# Fitting a minibinder to a Deinococcus amino acid binding protein

The target, from a Deinococcus amino acid ABC transporter substrate-binding protein: MGLGLRLVKMPSDELFAALNDDKIDIAMNNYAMTSTREKSIDFTSAYACSGVSIVSRVPNFNKNTDLAGKTIGASKGSIMLTYIEKLPFEKTVKVYDTNMALIQAASAGQVDATYAWTSMQSGLKKVLPIPLYWSPELWSSPAGMAVAGGNNSLKQSLNIYLARYLRTNDAVQLMKKYYGKDLRCGN

The starting 66-residue minibinder: MTKEELRKAFAKLRRFQRRKEKDFAENFAKELEENGFIIKGIAVVVDDDDDDDITFVIKIEKKGDN

Modelled complex:
């Protein structure tokens, strides 16, 4: 069996080059299926699905239209900011430099609400001293593993083993441990 | 909530997320090993500019394919 786990920081461009240069074979990333990364990399089928929830200090915001006329916070350059800006109703959008500043603003009531991935709910509940209300999921998004572009043989093999893994009790228990619920797509 | 309390909360959240990725990747690696793959290496990669961009990487060698 292989090597111990290491923590490494690097630009994501170097990661994709490492996949395409056969220096690594599989990359598992919560956000791997978004935007330009898909243009040079292939993805497996999803290992998890997570939606987006409205996050606020009050239990009043359960759907997008509940925020009409309200102040909504978002992090600069985030996919959530893009999503919020496209909402088809009047609102005020406040942009924050970091997720930390955004959560502080939401906790302090400086915005009426923000949007966050539901998969973050369990972790945030464990670390924040003030509880926040999380709406039901508004929609769901799949997350897959990345492989080198054009490596269809590995991609297909991984899809088979991933489907097998997702039927195991171990997979479900890990999801419950870290997310507080089963996040398998189609559940 | 003070700035220091928030900084500590986010540091704890990042460690929680990294442990999560580690556990999921190790569990999936076990499935691969049971099906003839050799796991050559495992690492957690964080983007320099995006703390939410956490990637878990695996290097494999299929058993018996040397």

The binder's first strand pairs with target residues Arg6 to Met10, and its second runs along target Asp25 to Asn30. Its long helix passes target Met100, Leu124 and Val127, then reaches a largely aromatic and aliphatic surface from Leu158 to Tyr179.

Every structure and binding effect here is computed, with none measured. Each trial changes the parent sequence, meaning the best binder so far.

## The long helix and its neighbors

Were the binder to take on Lys20Asn and Leu32Ile, the predicted result would be a loss of binding. Lys20 lies against target Tyr178 and Tyr179, while the shorter Asn only grazes Tyr178. Leu32 touches target Leu158 and Tyr161, but Ile finds no steady partner. Either loss could be responsible.

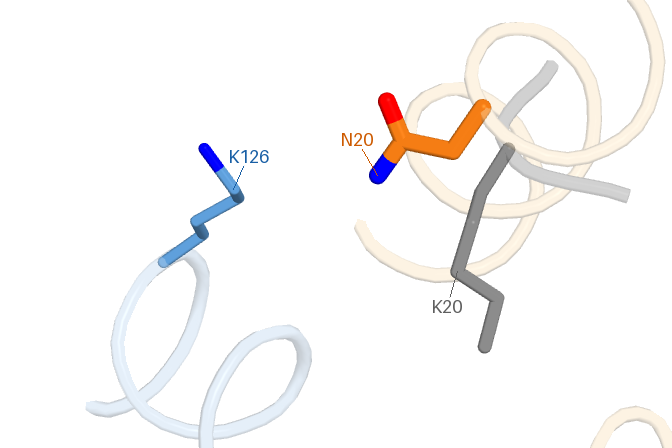
Lys20Asn near target Lys126, with the old side chain gray, the new one orange and target residues blue. The close-ups each come from a single predicted structure, whose polar contacts are dashed; only those that persist from model to model count as bonds in the text.

In the model, Leu13Asn, Glu21Gln and Ala43Gly render the binder stickier. Asn13 gives up target Val127 but stays against Gly123 and Leu124, and its amide hydrogen-bonds to the Leu124 backbone. Gln21 loses a hydrogen bond to target Asn30, and position 43 hardly touches the target either way. Asn13 is a plausible contributor, though it is not isolated. All three join the parent sequence.

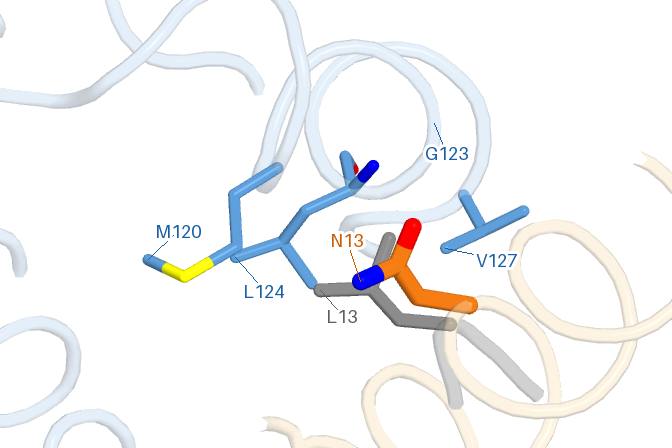
Leu13Asn with target Met120, Gly123, Leu124 and Val127.

Incorporating Asp23Leu and Leu32Tyr is expected to reduce affinity sharply, and the model cannot place the binder reliably. Leu cannot reproduce Asp23's salt bridge to target Lys177 or its hydrogen bond to Tyr178. Tyr32 may also be too bulky beside target Leu158 and Tyr161, but without a trustworthy structure this is conjecture.

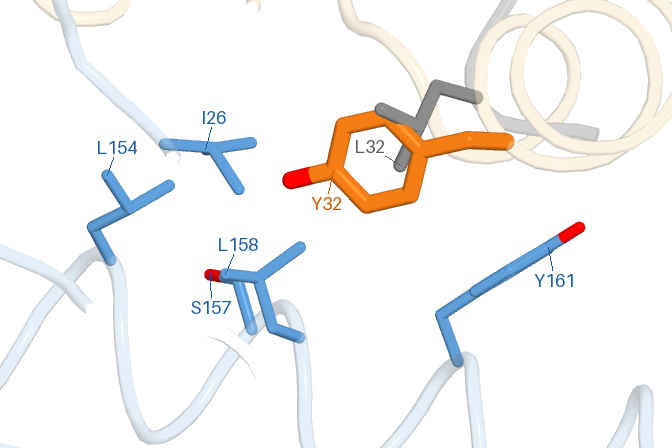
Leu32Tyr with target Ile26, Leu154, Ser157, Leu158 and Tyr161.

As I read the prediction, Asn27Gln, Phe37Tyr and Asp52His together are a loss for binding. Gln27 adds a hydrogen bond to target Tyr165, and Tyr37 keeps the contact with target Tyr161. His52, however, loses a backbone hydrogen bond to target Asn30, while binder Phe10 and Asn13 slip off target Leu124. Those losses may outweigh the gain.

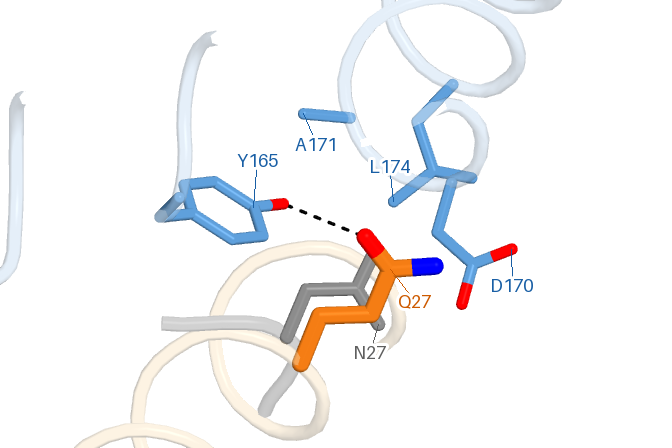
Asn27Gln with target Tyr165, Asp170, Ala171 and Leu174.

In the Glu33Phe variant, predicted binding is weaker than in the parent sequence. The ring settles against target Met1, which Glu only brushed. Farther away, binder Ala9 and Asn13 lose contact with target Leu128 and Leu124 respectively, so the local gain may cost the helix some fit.

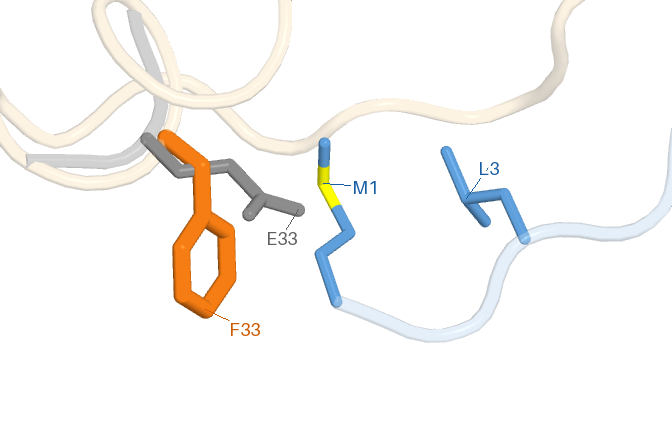
Glu33Phe with target Met1 and Leu3.

## The strand edges and the helix's first turns

The Asp48Ala variant's computed affinity is higher than that of the parent sequence. Both versions of this loop residue touch target Met10 and Pro11 and form a backbone hydrogen bond with Met10. Removing a charge from beside these nonpolar side chains probably helps, and binder Val46 and Ile58 gain contacts with target Leu7 and Met28 respectively. Ala48 is carried forward.

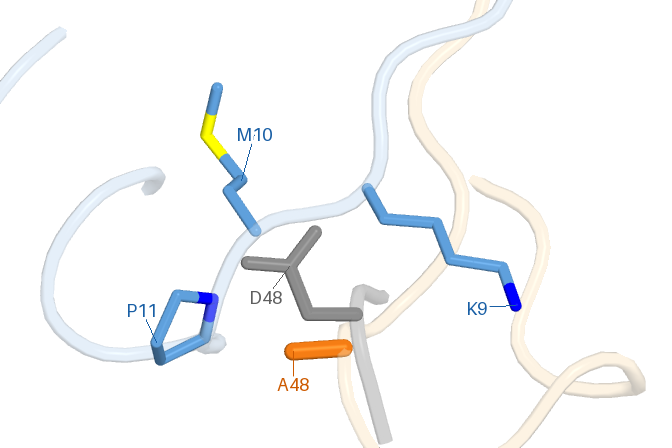
Asp48Ala with target Lys9, Met10 and Pro11.

Were the binder to take on Lys12Asn, the model would expect poorer binding. Lys12 rests against target Val127, presumably through its hydrocarbon stem, whereas Asn scarcely reaches it. Neighboring binder Asn13 also loses its hydrogen bond to target Leu124.

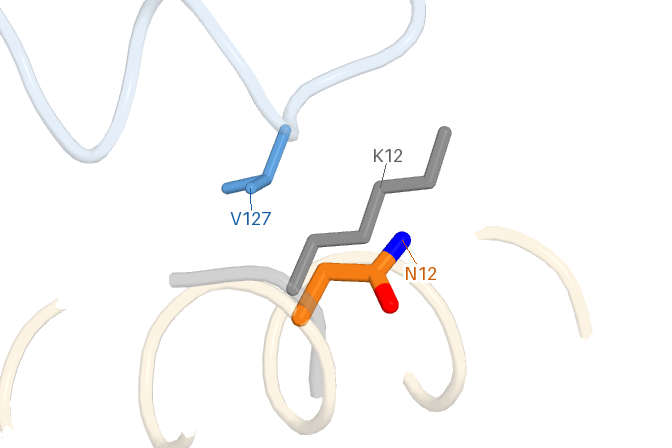
Lys12Asn with target Val127.

By prediction, Asp47Lys and Ile58Phe make the binder far less sticky. Asp47 hydrogen-bonds to both the side chain and backbone of target Ser12, and Lys does neither. Phe58 preserves the strand pairing and the contacts with target Ile26 and Met28. Binder Phe10 and Asn13 also leave target Leu124, and the blame cannot be divided between the changes.

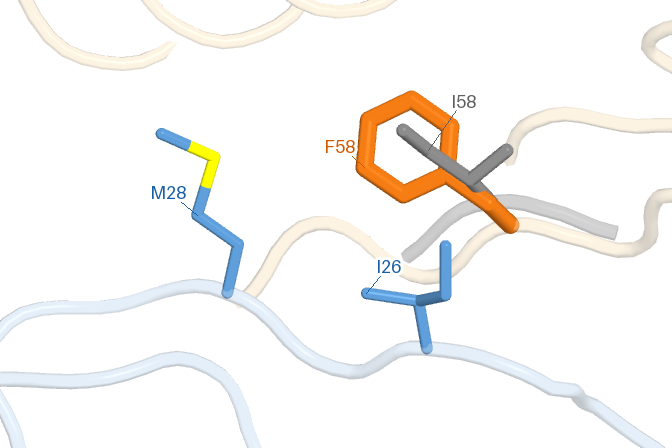
Ile58Phe with target Ile26 and Met28.

Incorporating Phe10Arg and Ile54Arg should, by computation, reduce affinity. Phe10 spans target Asn99, Met100, Ile103 and Leu124, while Arg retains only Met100, suggesting that a flexible, charged chain fits this patch poorly. Arg54 also loses the backbone pairing with target Asn30, so both may contribute.

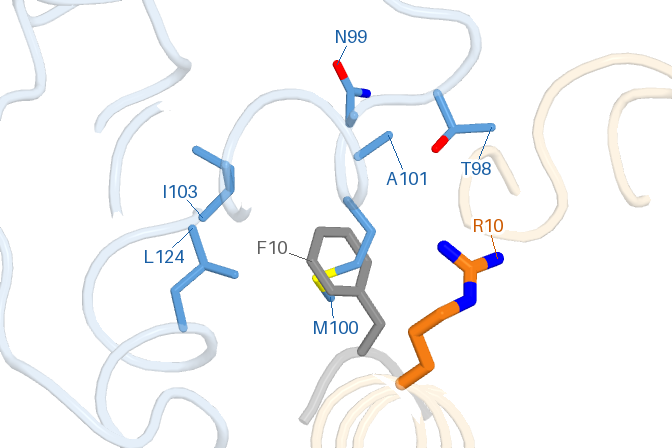
Phe10Arg with target Thr98, Asn99, Met100, Ala101, Ile103 and Leu124.

I read Asp23Ser, Asp51Asn and Ile60Phe as a predicted setback for binding. Ser23 forfeits the bonds to target Lys177 and Tyr178, and Asn51 turns a salt bridge with target Lys9 into a neutral hydrogen bond. Phe60 newly reaches target Ile26 and Leu154, apparently without making up the difference.

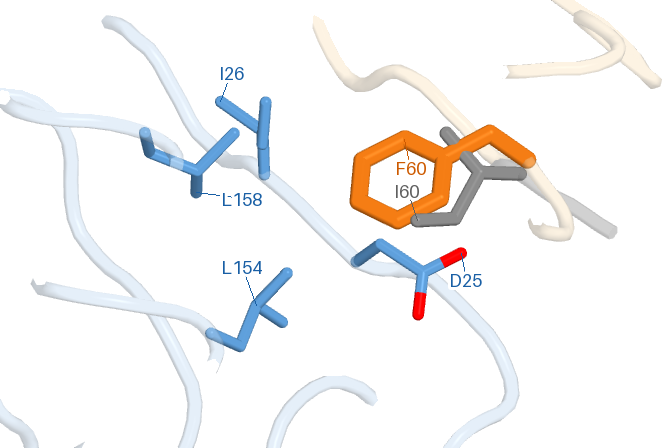
Ile60Phe with target Asp25, Ile26, Leu154 and Leu158.

## Around target Met28 and Ser12

In the Ala25Tyr variant, the modelled bond with the target is much weaker than in the parent sequence. Both residues touch target Met28, so the ring gains no new partner. Binder Phe10 and Asn13 lose target Leu124, hinting that extra bulk here unseats the helix.

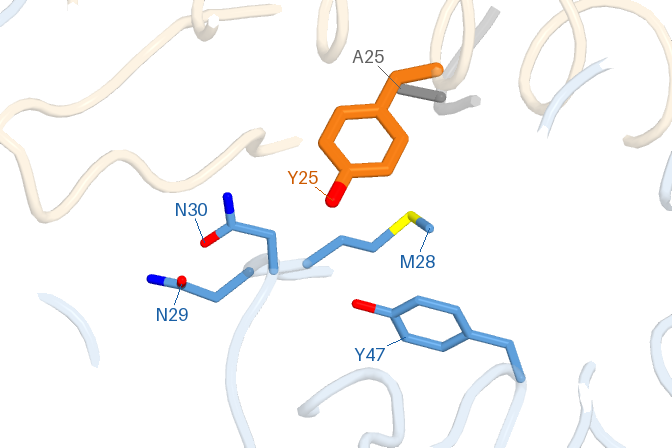
Ala25Tyr with target Met28, Asn29, Asn30 and Tyr47.

The Asp47Glu variant comes out with lower predicted affinity. Glu keeps the charge and the hydrogen bond to target Ser12's backbone, and it touches Pro11, but it misses the serine's side chain. Asp's shorter reach seems to matter.

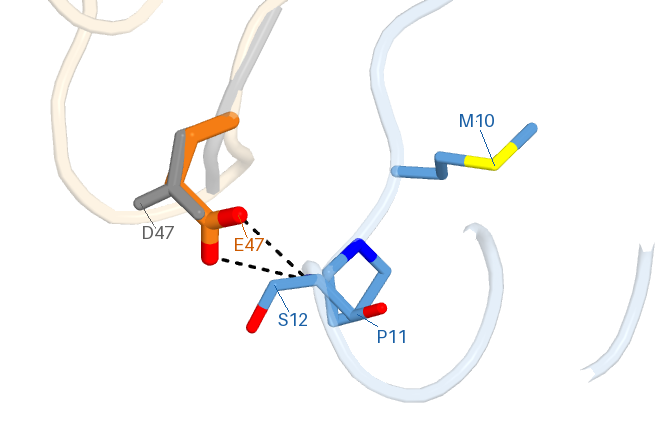
Asp47Glu with target Met10, Pro11 and Ser12.

Were the binder to adopt Val46Tyr and Asp47Met, binding would be expected to suffer. Tyr46 maintains the strand pairing and touches target Leu7, but loses Lys9. Met47 trades its hydrogen bonds to target Ser12 for simple contact with Ser12 and Leu15. This again fits a preference for Asp47, although Tyr46 may share the cost.

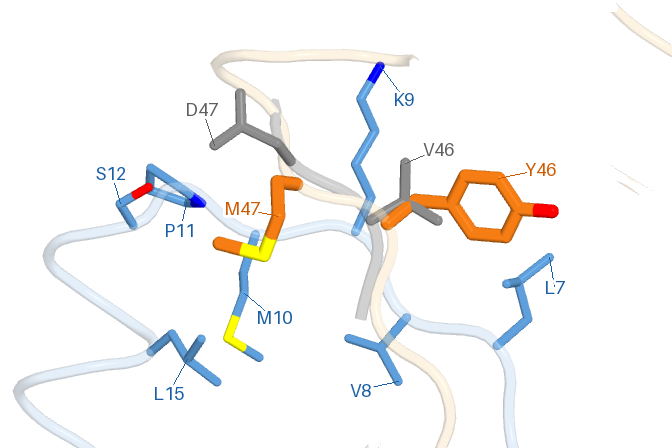
Val46Tyr and Asp47Met with target Leu7 through Ser12 and Leu15.

## The second strand and the helix beside it

In the model, Asn27Ser and Phe56Ala make the binder stickier. Ser27 adds a hydrogen bond to target Tyr165, and Ala56 keeps the backbone pairing with target Met28. Binder Phe24 moves from target Met28, Tyr47 and Tyr165 to Met175, Tyr178 and Tyr179. Smaller side chains may let the helix settle, but neither can be credited alone, and a Tyr165 hydrogen bond did not rescue the Gln27 variant. Both enter the parent sequence.

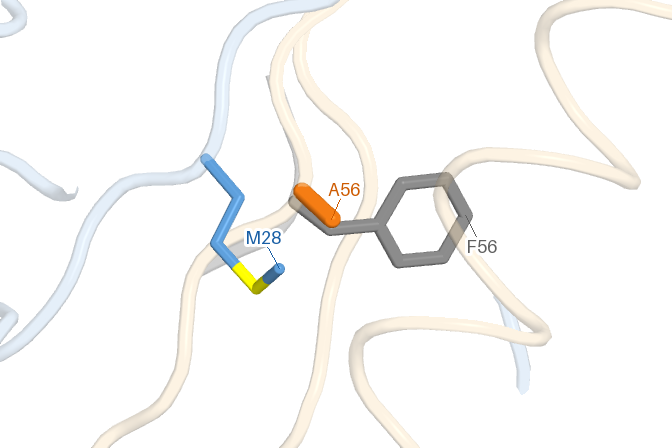
Phe56Ala with target Met28.

Incorporating Ile58Lys is predicted to cut affinity steeply. Ile58 pairs with the backbone of target Asp25 and Ile26 and nestles against the Ile26 side chain. With Lys, the binder shifts and this position pairs with target Arg6 instead. A charge is probably unwelcome at the original nonpolar site.

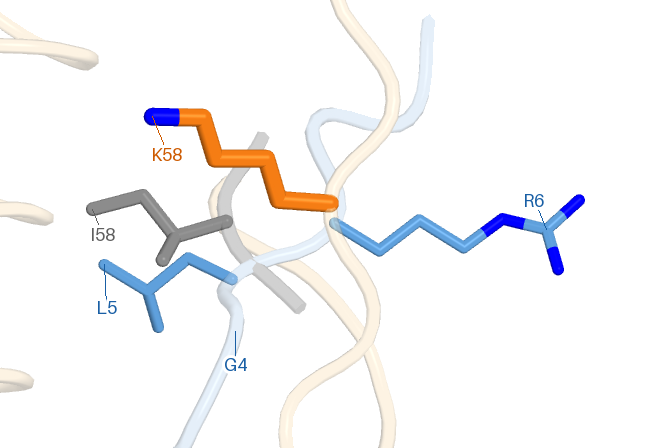
Ile58Lys with target Gly4, Leu5 and Arg6.

To my eye, Gln21Thr is roughly a non-event for predicted binding. In the current parent sequence, Gln21 hydrogen-bonds to target Met28's backbone and touches Asn30, while Thr only skims them. Those contacts appear dispensable, or are offset by a new backbone hydrogen bond from binder Ile54 to target Asn29. Gln21 stays.

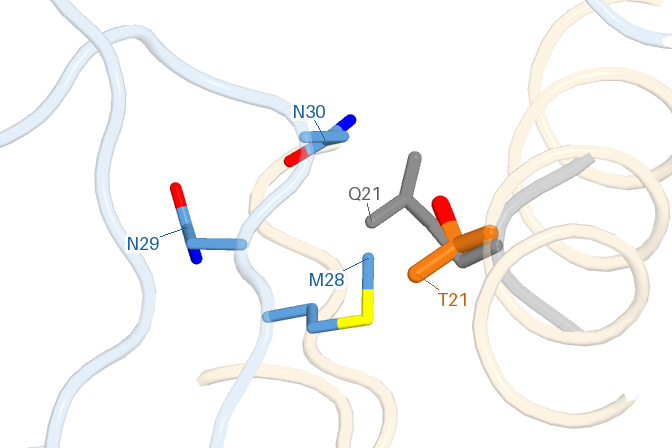
Gln21Thr with target Met28, Asn29 and Asn30.

In the Phe10Leu variant, computed binding is weaker than in the parent sequence. Like Arg before it, Leu retains target Met100 but loses Asn99, Ile103 and Leu124. Being hydrophobic is apparently not enough, and the patch seems to need the ring's breadth.

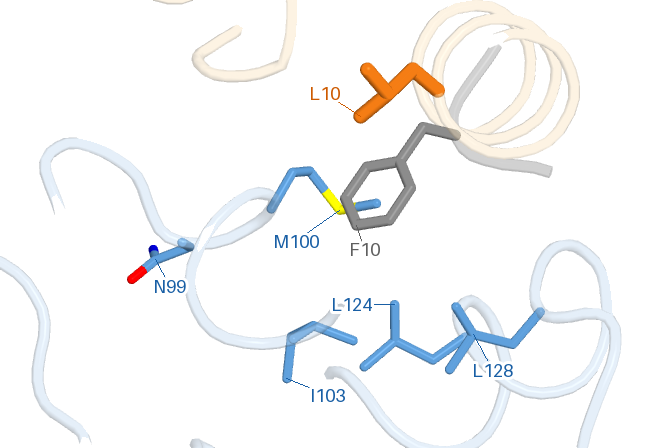
Phe10Leu with target Asn99, Met100, Ile103, Leu124 and Leu128.

The Thr55Asp variant's modelled affinity is lower than that of the parent sequence. Asp still hydrogen-bonds to target Asn29 and touches Leu15, but loses Ala27 and Met28. Thr likely suits this mixed surface because it offers both a hydroxyl and a methyl group, with no charge to bury.

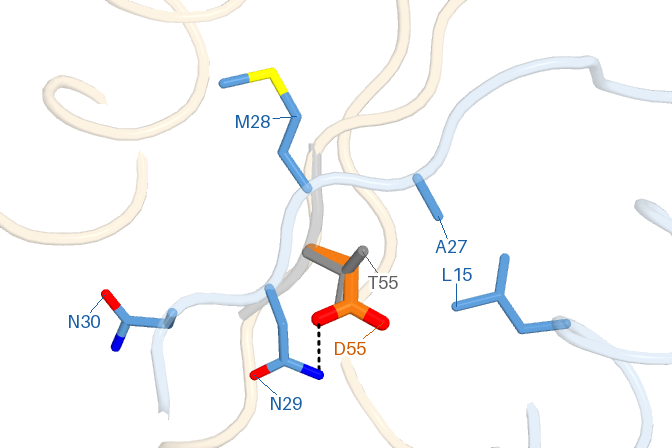
Thr55Asp with target Leu15, Ala27, Met28, Asn29 and Asn30.

## What the target wants

The best design carries Leu13Asn, Glu21Gln, Asn27Ser, Ala43Gly, Asp48Ala and Phe56Ala. It is predicted to bind far better than the starting design, with a confidently modelled interface.

Its sequence: MTKEELRKAFAKNRRFQRRKQKDFAESFAKELEENGFIIKGIGVVVDADDDDDITAVIKIEKKGDN

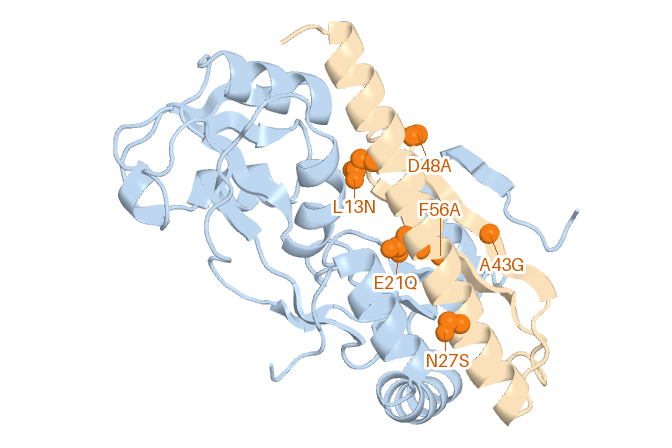
The final complex, with the target pale blue, the binder pale orange and side chains that differ from the start as orange spheres.

Along the binder's helix, the predictions favor an aromatic ring at 10 against target Met100, Ile103 and Leu124, a long side chain at 12 over target Val127, and a small one at 25. Asn13's hydrogen bond to target Leu124 belongs to a favorable combination and disappears in many poorer variants. Lys20, Asp23 and Leu32 look worth keeping, though they were only changed alongside other positions. Binder Phe24 and Phe28 cover the target's hydrophobic surface but were never varied, and position 21 tolerates Gln or Thr.

Along the binder's strands, the predictions favor intact backbone pairing, a short hydrogen-bond acceptor at 47 for target Ser12, Ala in the loop at 48, Thr at 55 and nonpolar Ile at 58. Ala56 is favored in combination with Ser27. The things to avoid are charge at 55 or 58, bulk at 25, and added contacts that come at the expense of the helix's hold on target Leu124.